The target was dihydrofolate reductase from Bacteroidota, an enzyme of folate metabolism. The site lay along a helix bearing both lysines and nonpolar side chains, and extended onto neighboring strands and loops. The binder was an 84-residue, largely helical miniprotein with an acidic loop.

Target sequence: MKLSLIVAIAENNVIGKDNKLIWHLPADLKYFKALTMGCPIIMGRKTFDSIGKPLHGRTSVIITRNPNYRQDGCLIAHSLQEATAMLKHEAKAFIIGGEQIYRQAINMVDFLYVTKVHHAFDGDAFFPEIKPDLWEKTFQSDHQPDDKNAYPYSFMVYKRKTISIP

Starting binder: QSRFGNAEAIFHAFLEQGRNEEQIRQVFSDDDDDDSESDEETDELIEELIQYAEEYLRRNPGDEEARRILAVLRELLEERRRAR

Predicted starting complex, target first:
């Protein structure tokens, strides 16, 4: 299974505040749809609460430590390992947050789909460093603000380096 | 800096992920987010995608997956214009 991570990151590495995105960037939402349509999406329970509903055309997998948690239309896992194990027959899956899930997942995923928002925001959740020794940037697309997208932004794709130490 | 705006990124998402026709069509439906895009804005994006795909195929004429995606986008745009 190809496991990928999708995240939008501010200039100062902020990814959220009070369990919510701080910015509204419709172009990023469209790109997110294009990347994930037809695939499972894996998230923490707080991230699901922020979205508020299962996303159409994507299978929602919610990670929670609460053994009694249930959510109609979603699969429930109790660890990132359990979530990936239940999806082992799927061709692809995407991890979409939040902070705690990202910290674990960055050591497991094959690709990072990063939207860099070129503006600094005050926030309480952060993305870990993307180490150049471990990650190769394979795509970048830069965009100016417009009527609906208030900040400049870039779409970047990183692939995990597979070079073994000789 | 891309002259095609977001179309380049979206097209490569379709290509890399191997999206089928129904999945491509679902990306342009208004059914699952707080998207405030008008029909005109959606059609403009599809037009930009078609233009980008045509340019991509001039450089990559043997990419049958890209050709399939282009066919879906053309059909979708035509259908959307007839519905309005």
């Amino acid at each position: 299974m190809k496991l990928s991570l999708i995240v939008a990151i501010a200039e100062n590495n902020v990814i959220g505040k009070d369990n919510k995105l701080i910015w509204h960037l419709p172009a990023d939402l469209k790109y997110f749809k294009a990347l994930t349509m037809g695939c499972p999406i894996i998230m923490g329970r707080k991230t699901f609460d922020s979205i508020g509903k299962p996303l159409h055309g994507r299978t929602s997998v919610i990670i929670t430590r609460n053994p009694n948690y249930r959510q109609d239309g979603c699969l429930i896992a109790h660890s990132l390992q359990e979530a990936t194990a239940m999806l082992k027959h799927e061709a692809k899956a995407f991890i979409i947050g939040g902070e705690q899930i990202y910290r674990q997942a960055i050591n497991m995923v094959d690709f990072l789909y990063v939207t860099k928002v070129h503006h600094a925001f005050d926030g309480d959740a952060f993305f870990p460093e993307i180490k150049p020794d471990l990650w190769e940037k394979t795509f970048q697309s830069d965009h100016q603000p417009d009527d609906k997208n208030a900040y400049p932004y870039s779409f970047m794709v990183y692939k995990r380096k597979t070079i073994s130490i000789p | 800096q891309s002259r095609f705006g977001n179309a380049e990124a979206i097209f490569h998402a379709f290509l890399e992920q191997g999206r089928n026709e129904e999945q491509i069509r679902q990306v342009f439906s208004d059914d699952d987010d707080d998207d405030s895009e008008s029909d005109e804005e959606t059609d403009e994006l599809i037009e930009e995608l078609i233009q980008y795909a045509e340019e991509y195929l001039r450089r990559n004429p043997g990419d049958e997956e890209a050709r399939r995606i282009l066919a879906v986008l053309r059909e979708l745009l035509e259908e959307r214009r007839r519905a309005r």

All structures and outcomes here were computed predictions, not measurements. Each mutant was built on the current lead, initially the starting binder, and compared with it.

## Mutant 1: N6S + V27K

N6S + V27K was predicted to bind far worse and was dropped. In the binder's first helix, S6 exchanged the asparagine's hydrogen bonds to target H143 and Y153 for one to the target A27 backbone. In the second helix, V27 had packed against target K33, A34 and M37. The longer lysine reached the backbone of target A34, L35 and M37 instead, and the pose shifted. Binder I10, A13 and F14 lost packing on the target helix, which the new bonds apparently could not offset.

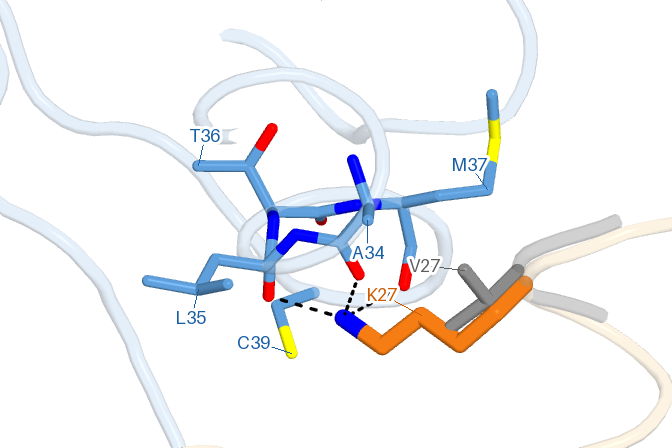
V27K near target A34, L35 and M37, with the old binder overlaid on the new pose, the old side chain gray, the new one orange and target residues blue. Dashes in these pictures mark polar contacts in a single prediction; some don't hold up in repeat predictions, and the text doesn't count them.

## Mutant 2: Q17D + Q26E

The calculation strongly disfavored Q17D + Q26E, and neither change was kept. Binder Q17, in the first helix, had packed on target L35 and hydrogen-bonded to target K92 and Y113. The shorter aspartate formed salt bridges with target K2 and K92 but lost L35 and Y113. In the second helix, E26 stayed on target M37 and traded a backbone bond to target K33 for a bond to H56. Matching the target's positive charge seemed a poor substitute for the original fit.

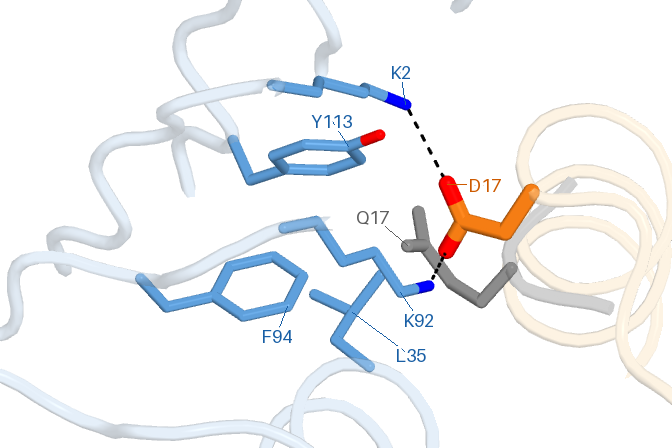
Q17D among target K2, L35, K92 and Y113.

## Mutant 3: N6V + F14L

N6V + F14L was predicted to be beneficial and became the current lead. Binder V6 replaced the hydrogen bonds to target H143 and Y153 with packing against those rings and F155. A nonpolar side chain plausibly suited this aromatic patch, being cheaper to strip of water than an amide. Farther along the helix, L14 only grazed target A34, where phenylalanine had packed. Neither change was tested alone, so the credit could not be divided.

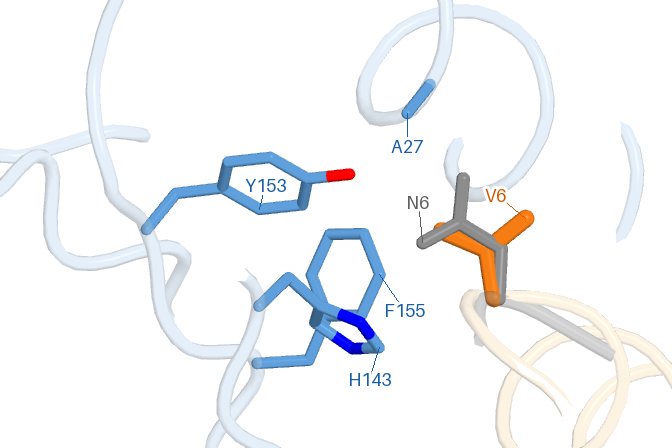
N6V beside target A27, H143, Y153 and F155.

## Mutant 4: R19K + D35L

Predicted binding improved with R19K + D35L, which took over as the current lead. In the loop after the binder's first helix, K19 kept the arginine's bonds to the target L35 and M37 backbone, lost that to A34, and packed on target L35. In the acidic loop, binder D35 had made little contact, whereas leucine packed against target P26, L29 and K30. Covering this largely nonpolar surface may have helped, though the lysine could also have contributed.

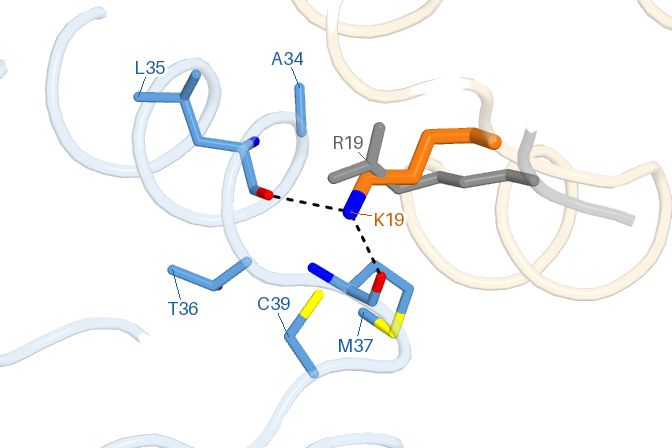
R19K alongside target A34, L35 and M37.

## Mutant 5: D32S + L35I

D32S + L35I was predicted to be neutral and was not adopted. Binder loop residue 32 bonded to target K53 through its backbone, an interaction that serine preserved. Binder I35 kept target L29 but lost P26 and K30, suggesting that leucine's full reach was not essential.

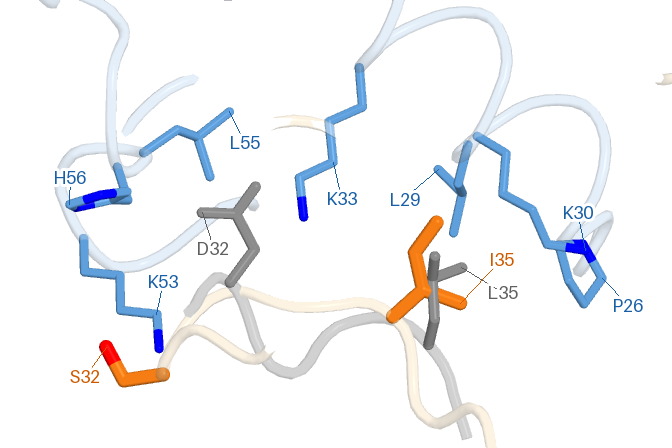
L35I and D32S near target P26, L29, K30 and K53.

## Mutant 6: Q26A + E78A

The calculation showed no clear preference for Q26A + E78A, so the current lead stood. Binder A26 still packed on target M37, implying that the rest of the glutamine added little. Position 78, in the binder's fourth helix, had no stable target contact before or after.

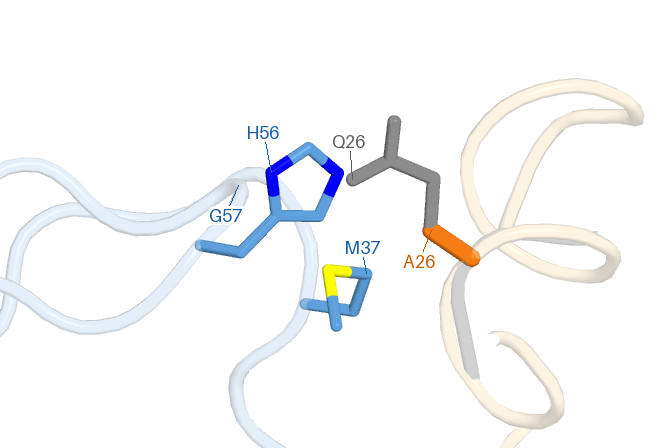
Q26A near target M37, H56 and G57.

## Mutant 7: E16Q + L49A

E16Q + L49A was predicted to bind about as well as the current lead, which was retained. In the binder's first helix, Q16 preserved the glutamate's hydrogen bond to target Y113, so the charge seemed dispensable. Neither leucine nor alanine at position 49, in the third helix, made steady contact with the target.

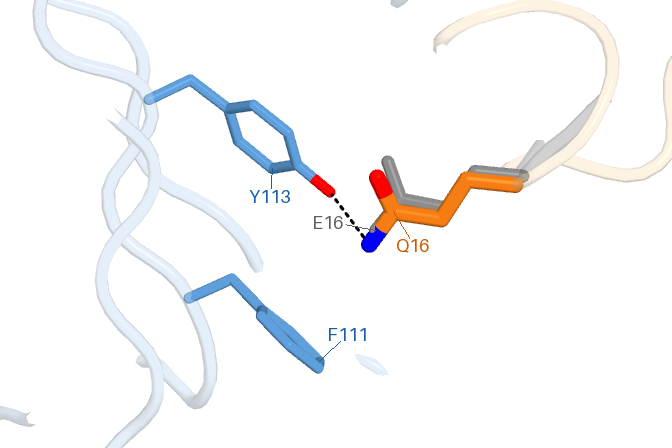
E16Q beside target F111 and Y113.

## Mutant 8: Q23Y + V27Q

Q23Y + V27Q was predicted to be deleterious and was discarded. In the binder's second helix, Y23 covered target M37 and G38 much as glutamine had. Binder Q27 bonded to the backbone of target K30 and A34 but lost valine's packing on M37. As with lysine earlier, a longer polar residue may have fitted poorly here, although the tyrosine could share the blame.

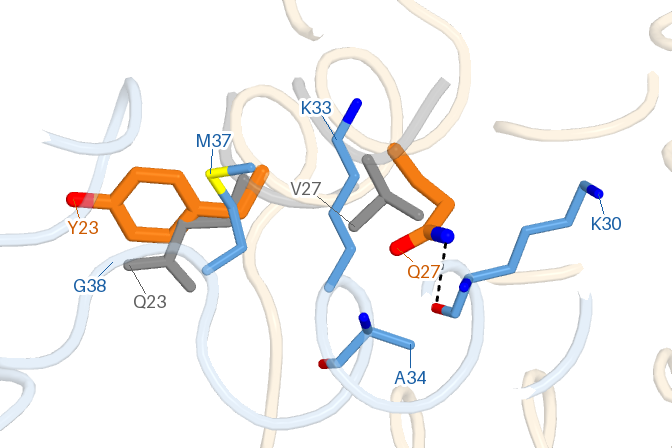
V27Q and Q23Y against target K30, K33, A34, M37 and G38.

## Mutant 9: E16D + S29D

The predicted effect of E16D + S29D was neutral, and it was set aside. The shorter binder D16 lost the bond to target Y113, apparently at little cost. In the binder's loop, D29 kept serine's backbone bond to target K33 without forming a salt bridge.

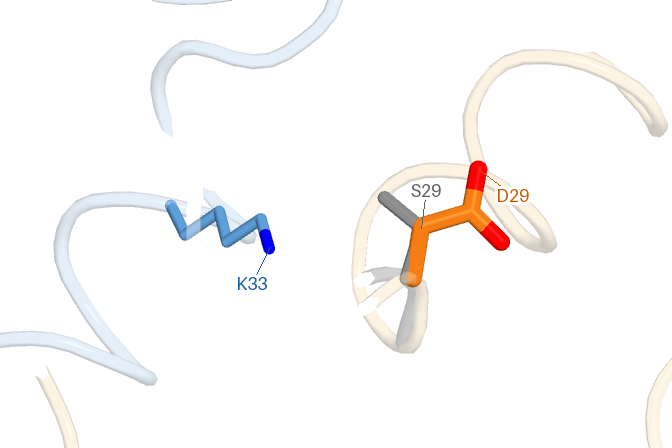
S29D next to target K33.

## Mutant 10: G5T + Q17Y

G5T + Q17Y was disfavored by the calculation and was not kept. Just before the binder's first helix, T5 packed on target S141 and H143, where glycine had only brushed H143. Binder Y17 hydrogen-bonded to target K2 and Y113 and packed on L35, K92, F94 and Y113. However, its bonds to K92 disappeared, and binder A13 lost contact with target Y31. The ring may have disturbed the helix's seating, or the backbone may have needed glycine's flexibility.

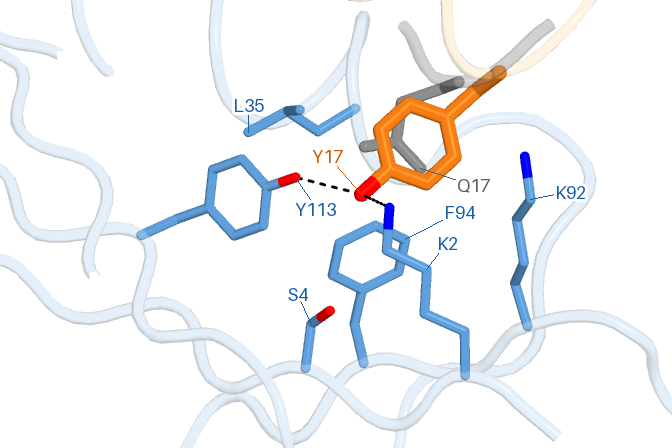
Q17Y among target K2, L35, K92, F94 and Y113.

## Mutant 11: D34L + E41V

Predicted binding was essentially unchanged by D34L + E41V, leaving the current lead in place. Binder loop residue D34 had scarcely met the target, while leucine packed among target L29, F32, I51 and L55. In the third helix, V41 gave up glutamate's salt bridge to target K148. A gain and a loss may have cancelled, or both may have mattered little.

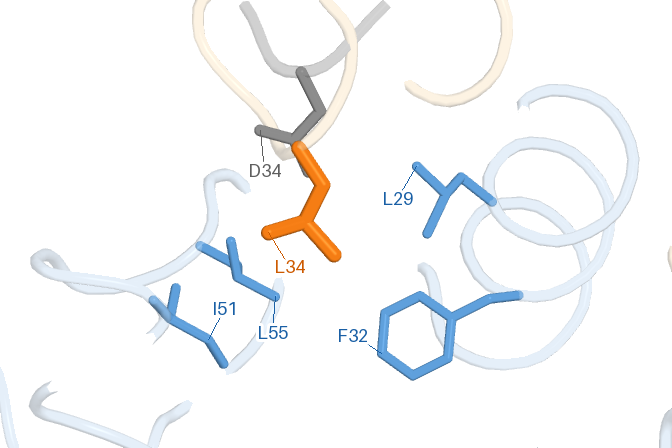
D34L among target L29, F32, I51 and L55.

## Mutant 12: E16P + L45I

E16P + L45I was predicted to bind worse and was dropped. Binder P16 lost the bond to target Y113, but so had the tolerated aspartate. Proline's tendency to distort helices was a likelier cause, since neighboring binder Q17 also lost target L35 and Y113. In the third helix, I45 retained little of leucine's packing on target K30, another possible cost.

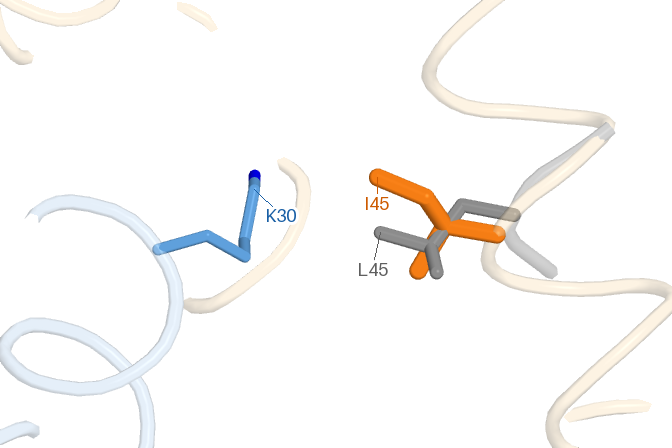
L45I beside target K30.

## Mutant 13: Q17S + Q26Y

The calculation disfavored Q17S + Q26Y, and the current lead remained. Binder S17 only grazed target K92, giving up glutamine's hydrogen bonds and its packing on target L35. Binder Y26 kept target M37 and added contacts with K33 and H56. The short serine seemed the likelier liability, though it was not isolated.

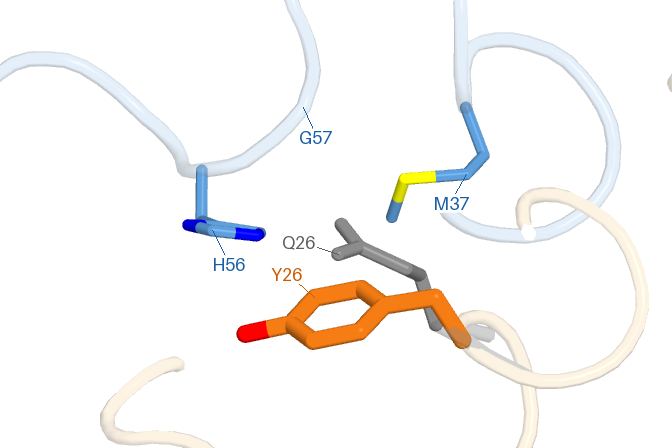
Q26Y near target M37, H56 and G57.

## Mutant 14: A9L + Q23F

A9L + Q23F was predicted to be strongly deleterious and was discarded. In the binder's first helix, A9 had sat against target Y31 and F155, and leucine also reached F139 and S141. Meanwhile, binder V6 lost target A27 and binder Q17 lost its bond to target Y113, hinting that the bulk displaced the helix. Binder F23 kept target M37 and G38, so its contacts offered no explanation, but both mutants with a ring there had fared poorly.

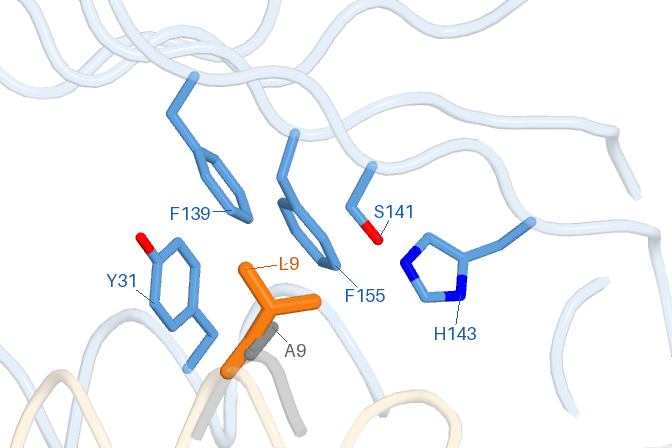
A9L against target Y31, F139, S141 and F155.

## Mutant 15: E21R + Q26A

E21R + Q26A was predicted to be neutral and was not carried forward. Position 21, in the binder's second helix, made no lasting target contact with either charge. Binder A26 again preserved the packing on target M37.

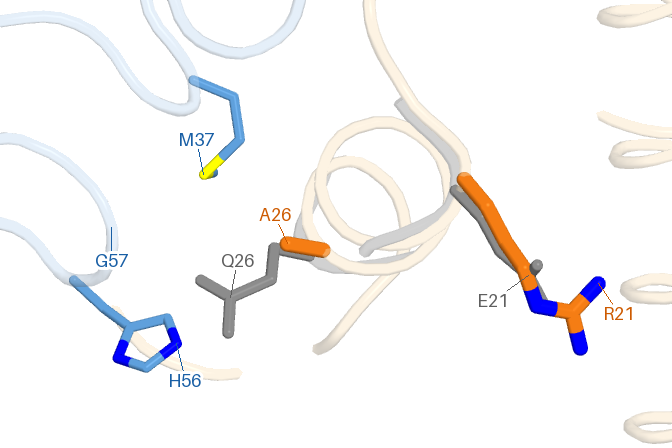
Q26A and E21R, shown with target M37, H56 and G57.

## The design and its site

The best design was mutant 4, carrying N6V + F14L + R19K + D35L. It was predicted to bind better than the start, with a confidently modelled interface.

Final binder: QSRFGVAEAIFHALLEQGKNEEQIRQVFSDDDDDLSESDEETDELIEELIQYAEEYLRRNPGDEEARRILAVLRELLEERRRAR

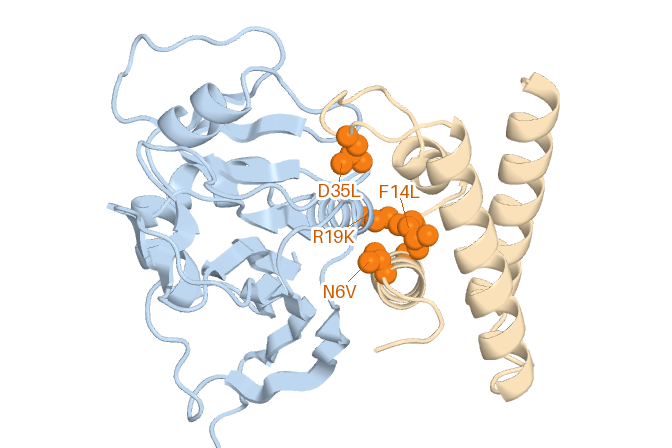
The final complex, with the target pale blue, the binder pale orange and side chains that differ from the start as orange spheres.

The predictions favored compact nonpolar residues along the binder's first helix: V6 at target A27, A9 at Y31 and F155, I10 at K30, and A13 and L14 around A34. They also favored binder Q17 reaching target L35, K92 and Y113, K19 bonding to the backbone around target M37, and V27 against target A34 and M37. Leucine or isoleucine at binder position 35 suited target L29.

Binder positions 16, 26, 29 and 32 tolerated the smaller or similar residues tried. The calculation argued against replacing Q17, longer polar residues at 27, bulk at 9, rings at 23 and proline at 16, although each was tested only alongside another change. Overall, it favored close-fitting side chains against the target helix, and extra contacts alone did not reliably improve predicted binding.